# Fitting a minibinder to a replicative DNA helicase

The binder covers a mostly helical surface of the replicative DNA helicase from Gammaproteobacteria, where nonpolar patches lie among acidic side chains. It is 68 residues long and meets this surface with two helices and their connecting loop.

Target sequence: MKAPLYTDILAICQEIANASNTDNDELRLASCKKLQVLCATNQDSPKDHPLQWEALADFTEDGEQAMDIYEVALATAEKLALPVFTASAYLAMALRQVEFEEKEQALIFANKANDVAQSIESEELKTEITELLSQLTQE

Starting binder: QSSSEEAFEAALAQQLSITKARLKAYLEYFPDDDDDEEAERFYEAYLQAFEAFLKRRLRERLEEEERQ

Predicted starting complex, target first:
């Protein structure tokens, strides 16, 4: 259940960080493209895993496209029975909706994350989900 | 300090806090990963790259709203 492409994602993240530190937009965009290719090349293969899809979605600027990619992460996490990644993806989707000022949608995704969190052991993730739900219900 | 800058800083802090928790959950879910050095490098590299990306995205969103 270890993410088999973990070191590839690490290398790409290091490239993105270095490109950002040197204001090299061409290298940054090329590095983000590497992440897209990594995910597409390994989709539905033994190396497929929700980690790389969540990373791709996190680094996707267009919010509607990011939400579509989180849906692929959700499908992959369900297929592999990895509820930590299911909760993580829903939480990230809730944040995108907060960014768009869509509180009703953000609440829907945060509640979905909370439902899944009942079956995970990560206290840090559970705490963040609960805090976001509290924020979204305090009007 | 302007109210727009406070909103930017709050959104940035929130998204970083949540992303840190997501990353820690990923690492804790891999129970035989005793390679603390590589796990720490993954955490740091991801956050450094994401923070730079997020600052750019949130700044552009805020500037777009101010033009409206």
């Amino acid at each position: 259940m270890k993410a088999p492409l973990y070191t590839d994602i690490l290398a790409i993240c290091q490239e993105i960080a270095n490109a950002s530190n040197t204001d090299n937009d061409e290298l940054r965009l090329a590095s983000c493209k590497k992440l897209q290719v990594l995910c597409a090349t390994n989709q539905d293969s033994p190396k497929d895993h929700p980690l790389q899809w969540e990373a791709l979605a996190d680094f996707t600027e267009d919010g509607e496209q990011a939400m579509d990619i989180y849906e692929v992460a959700l499908a992959t996490a369900e297929k592999l029975a990895l509820p930590v990644f299911t909760a993580s993806a829903y939480l990230a989707m809730a944040l995108r909706q907060v960014e768009f000022e869509e509180k009703e949608q953000a609440l829907i995704f945060a509640n979905k994350a909370n439902d899944v969190a009942q079956s995970i052991e990560s206290e840090e993730l559970k705490t963040e989900i609960t805090e976001l739900l509290s924020q979204l219900t305090q009007e | 300090q302007s109210s727009s800058e406070e909103a930017f800083e709050a959104a940035l802090a929130q998204q970083l806090s949540i992303t840190k928790a997501r990353l820690k959950a990923y690492l804790e879910y891999f129970p035989d990963d005793d390679d603390d050095e590589e796990a720490e490098r993954f955490y740091e590299a991801y956050l450094q790259a994401f923070e730079a990306f997020l600052k750019r995205r949130l700044r552009e969103r805020l500037e777009e709203e101010e033009r409206q």

All structures and binding outcomes here are computed, with none measured experimentally. Each candidate adds mutations to the reference, the best binder so far, and is compared with it. Because mutations arrive together, explanations for individual ones are inferences.

## 1. Y29W+R57K+L58V

Q: Does Y29W+R57K+L58V leave binding intact?

A: Yes, predicted binding is essentially untouched, and the reference stays. Binder W29 retains target L82 and V84 but loses M1 and F85. Binder V58 lets go of target E99, while K57, still positive, preserves the salt bridge to it.

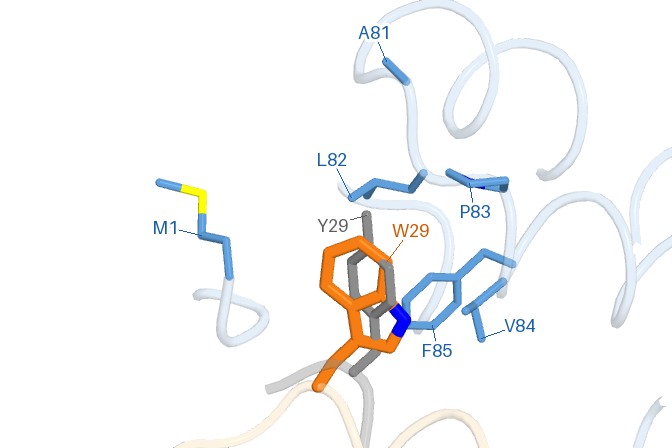
Y29W beside target V84 and F85, with the old side chain gray, the new orange and target residues blue. The close-ups each come from a single predicted structure, whose polar contacts are dashed; only those that persist from model to model count as bonds in the text.

## 2. Q14Y+R22E+K24Y

Q: How does Q14Y+R22E+K24Y affect recognition of the target?

A: Predicted recognition suffers. On binder helix 1, R22 forms salt bridges with target E54 and D58, which glutamate probably repels. The tyrosines also give up a hydrogen bond to target Q135 and contact with E124.

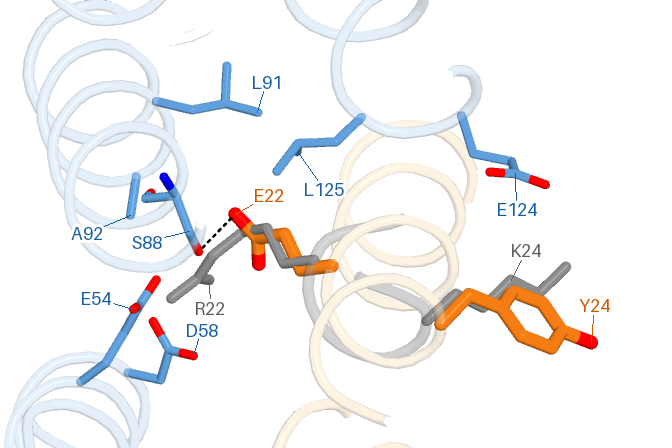
R22E and K24Y near target E54, D58 and E124.

## 3. S17R+F53A

Q: So if I introduce S17R+F53A, does binding go down?

A: No, predicted binding goes up, and this becomes the reference. Binder R17 turns a hydrogen bond with target E128 into a salt bridge. On helix 2, A53 sheds most packing against target F59, T60 and E61. Charge pairing, reduced bulk or both may help.

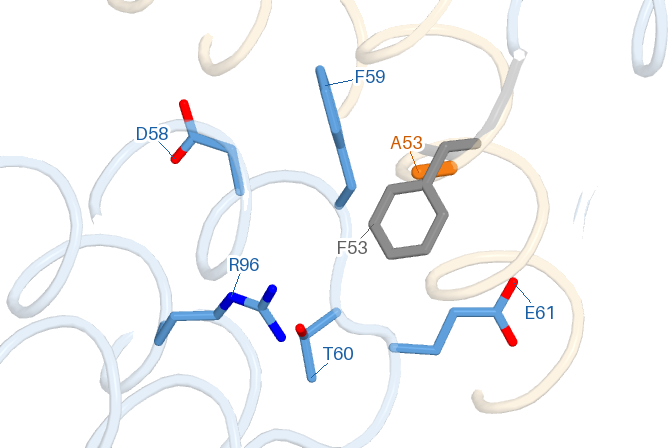
F53A beside target F59, T60 and E61.

## 4. Y26I+R61E

Q: True or false: Y26I+R61E would outperform the reference.

A: False, the two are predicted to tie, so the reference stands. Binder I26 keeps target F85 but loses the hydrogen bonds to E54 and S88. R61E replaces a salt bridge to target E99 with like charges. New packing, including binder R22 against target L91 and A92, may compensate.

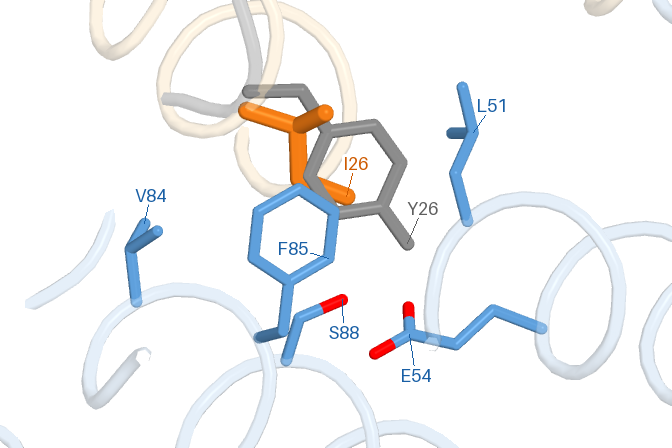
Y26I among target E54, F85 and S88.

## 5. A21K+F30N+A52K

Q: Does A21K+F30N+A52K bind less or more avidly than the reference?

A: Far less avidly, by prediction. In the reference, binder A21 rests against target E124 and L125, and loop residue F30 against target M1, K2, Y6 and F85. The lysines may crowd the interface, but this candidate cannot be placed reliably, so its contacts are unknown.

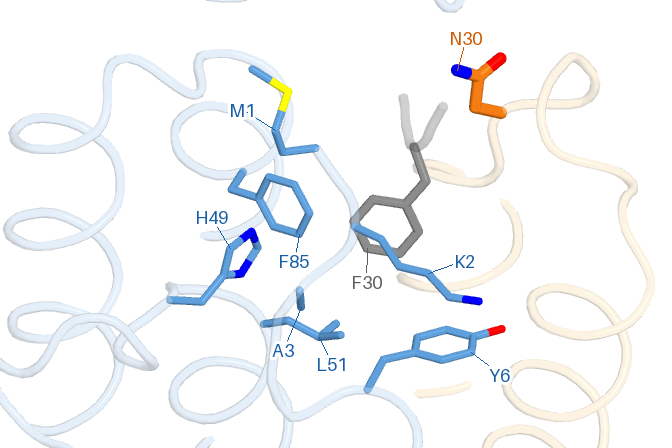
F30N laid onto the reference pose, near target K2, Y6 and F85.

## 6. Y29N+F30D+F42M

Q: Would you keep Y29N+F30D+F42M or drop it?

A: Either way; modelled binding doesn't shift, and the reference remains. Binder N29 and D30 retain only target V84 and K2, respectively, suggesting both rings are dispensable. Binder M42, still hydrophobic, loses target L51 but covers Y6, I9 and L10.

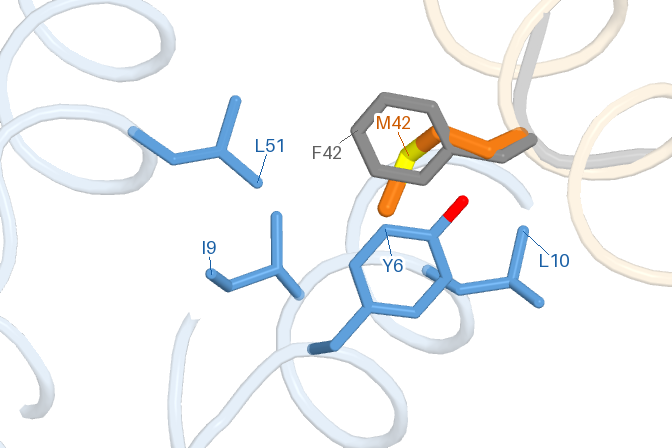
F42M beside target Y6, I9, L10 and L51.

## 7. A25F+F30V

Q: Does binding survive A25F+F30V intact?

A: No, predicted binding is impaired. Binder position 25 switches from target L125 to V84, and V30 keeps only target Y6. Binder R22 also loses some contact with target S88, hinting that the bulky F25 displaces helix 1.

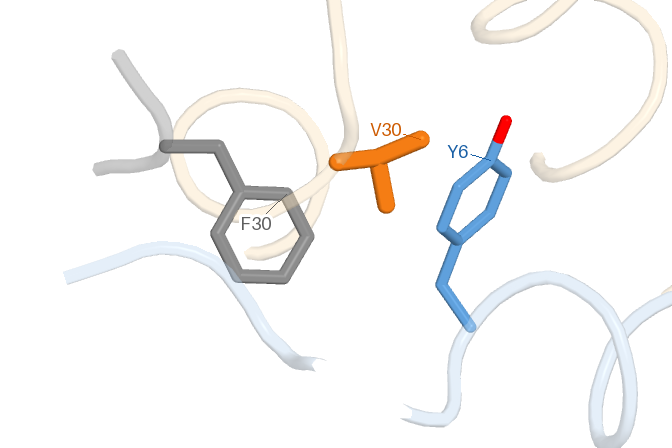
F30V near target Y6, with the old binder laid onto the new pose.

## 8. E28D+R41N+R56Y

Q: What does E28D+R41N+R56Y do to recognition?

A: Recognition is expected to suffer. Binder E28 and R41 only graze the target, so the likelier cause is R56Y, which keeps contact with target E61 but cannot form arginine's salt bridge.

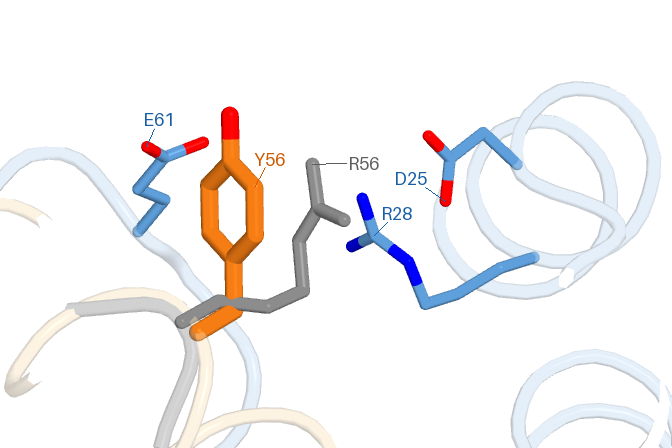
R56Y near target R28 and E61.

## 9. A49L+R57M

Q: If I introduce A49L+R57M, does binding drop?

A: Yes, predicted binding drops sharply. Binder L49 adds target C13 and A17 to its contacts with I16 and F59. Neutral M57 loses the salt bridge to target E99 and a hydrogen bond to the D58 backbone. Those losses, or crowding by leucine, could be responsible.

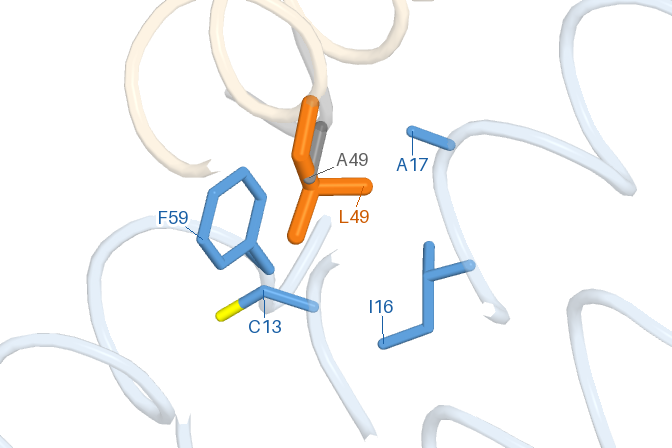
A49L among target C13, I16, A17 and F59.

## 10. Y26I+E38T+R41A

Q: True or false: Y26I+E38T+R41A would bind better than the reference.

A: False, they tie in the prediction, and the reference is unchanged. Binder I26 again keeps only target F85, while T38 gives up polar bonds to target K2 and T7. These interactions appear replaceable, perhaps by new packing such as binder F50 against target F59.

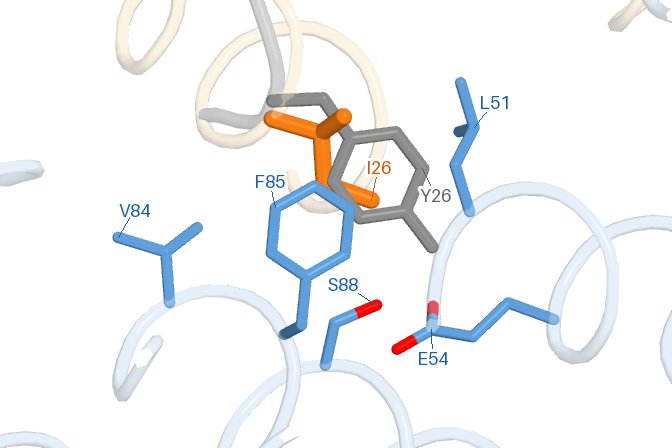
Y26I near target L51, E54 and F85.

## 11. K24L+A39P+F42T

Q: Is K24L+A39P+F42T a less or more avid binder than the reference?

A: Less avid, as modelled. Small, polar T42 largely abandons the hydrophobic patch of target Y6, I9, L10 and L51, most of which methionine covers. K24L also removes a salt bridge to target E124, and proline may distort binder helix 2.

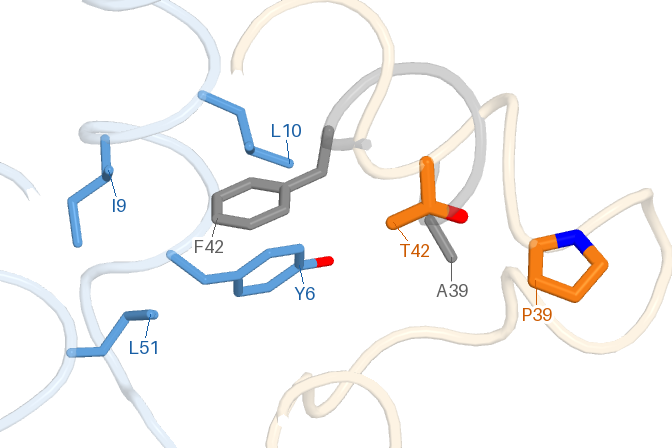
F42T and A39P near target Y6, I9 and L10.

## 12. R22L+R41F+L58H

Q: Should R22L+R41F+L58H be kept or dropped?

A: Drop it; predicted binding suffers. Binder L22 touches target S88, L91 and L125 but cannot pair with E54 and D58, so packing seems a poor substitute for charge here. Binder F41 gains target L10, while H58 loses target E99.

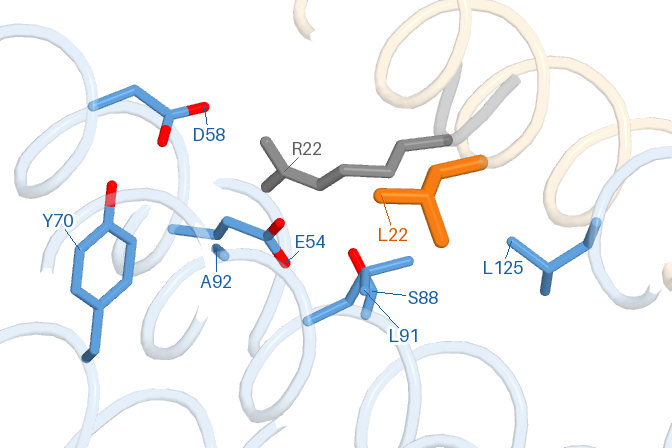
R22L among target E54, D58, S88 and L91.

## 13. Q14L+Q15V+R57Y

Q: Does Q14L+Q15V+R57Y leave binding intact?

A: No, it impairs computed binding. The binder glutamines' hydrogen bonds to target Q135 and E99 disappear. Binder Y57 still touches target E99, but without a salt bridge. Any of these polar losses could contribute.

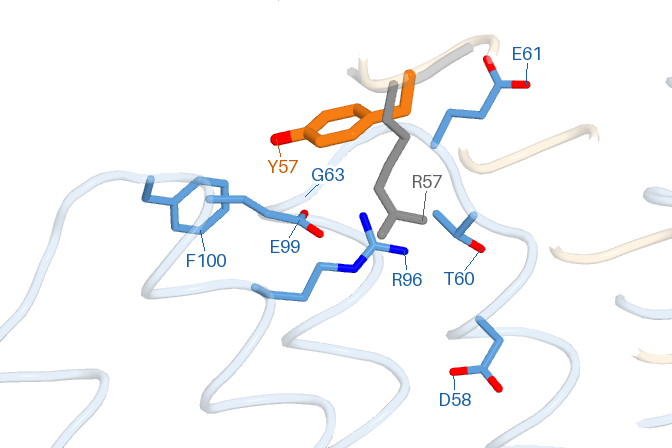
R57Y near target E61, R96 and E99.

## 14. L27A+F50K+R56F

Q: Could you explain the effect of L27A+F50K+R56F on recognition?

A: Modelled recognition suffers. Binder K50 gains a salt bridge to target D58, but F56 loses one to target E61, and A27 no longer brushes target Y6. As with R56Y, an aromatic ring may serve this acidic loop less well than arginine.

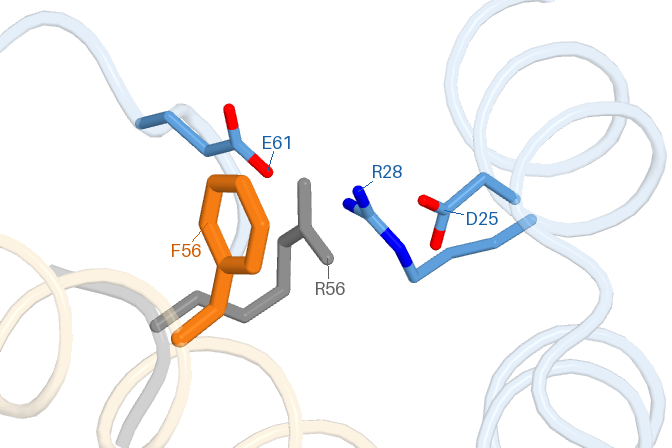
R56F beside target R28 and E61.

## 15. K24L+A52G

Q: So with K24L+A52G, does binding go down?

A: No, it is predicted to hold steady, and the reference stays. Binder L24 touches target E124 without the salt bridge, and position 52 still only skims target S20. This suggests that candidate 11's setback comes from F42T or A39P.

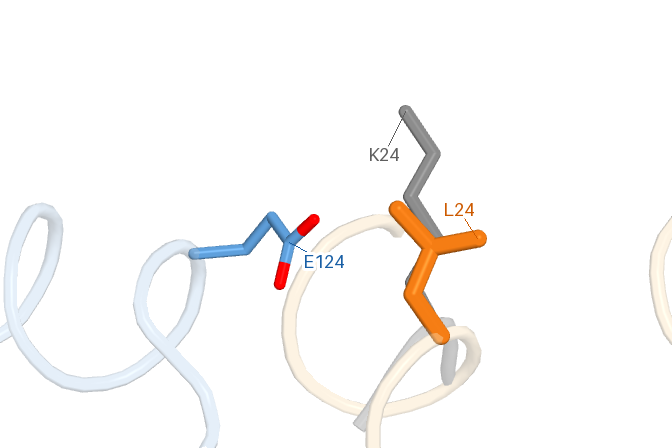
K24L beside target E124.

## 16. R22P+L58F

Q: True or false: R22P+L58F would outperform the reference.

A: False, it is predicted to underperform by a wide margin. Binder P22 loses the salt bridges to target E54 and D58 and the hydrogen bonds to S88. Lacking a backbone NH, it may also disrupt helix 1. Binder F58 loses target E99.

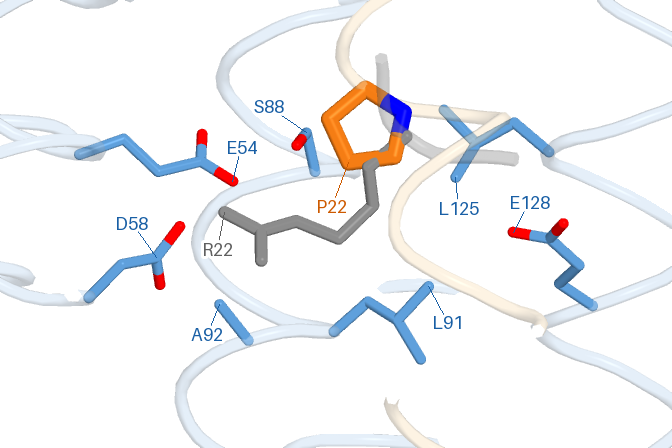
R22P near target E54, D58 and S88.

## 17. Y29E+F30L+A49V

Q: May I ask whether Y29E+F30L+A49V binds less or more avidly than the reference?

A: More avidly, by prediction, making it the new reference. Binder V49 reaches target C13, I16, A17 and F59, as leucine does in candidate 9, but with less bulk and with binder R57 intact. Positions 29 and 30 shed contacts, while binder D34 and Q48 gain polar bonds to target K2 and N21. No single mutation can be credited.

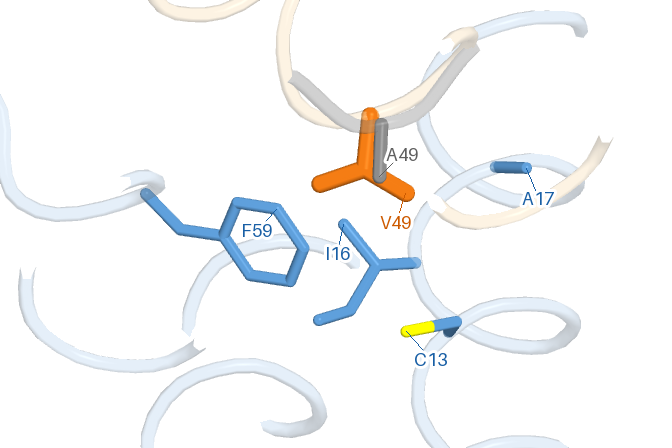
A49V among target C13, I16, A17 and F59.

## 18. E29S+R56D+R57A

Q: Would you keep E29S+R56D+R57A or drop it?

A: Drop it; binding is expected to suffer. Binder D56 faces target E61 with a like charge, A57 forfeits the salt bridge to target E99, and S29 leaves target V84. Losing both arginines is the likeliest explanation.

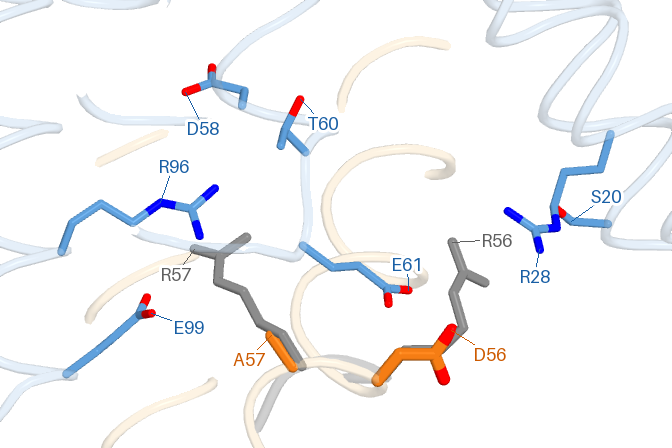
R57A and R56D near target R28, E61 and E99.

## What this target wants from a binder

The best design overall is candidate 17, which carries S17R+Y29E+F30L+A49V+F53A. It is predicted to bind better than the start, with a confidently modelled interface.

Final binder: QSSSEEAFEAALAQQLRITKARLKAYLEELPDDDDDEEAERFYEAYLQVFEAALKRRLRERLEEEERQ

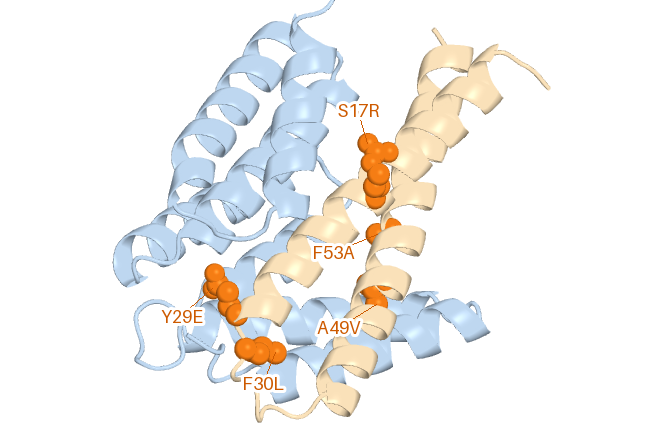
The whole final complex, with the target pale blue, the binder pale orange and side chains that differ from the start as orange spheres.

The predictions favor positive side chains facing the target's acids: binder R22 at target E54 and D58, R56 at target E61, and arginine or lysine at 57 for target E99. Binder R17 at target E128 fits this pattern, though its gain is shared with the small A53.

They also favor hydrophobic side chains of suitable size: phenylalanine or methionine at binder 42, and possibly valine at 49. Binder I18 and Y46 pack against the target too, but are untested. Positions 24, 26 and 29 tolerate some change, as does 30 in certain combinations.

The predictions argue against removing the positive charge at binder 22, 56 or 57 and, more tentatively, against bulk at 21 or 25, a small polar residue at 42, or proline within either helix.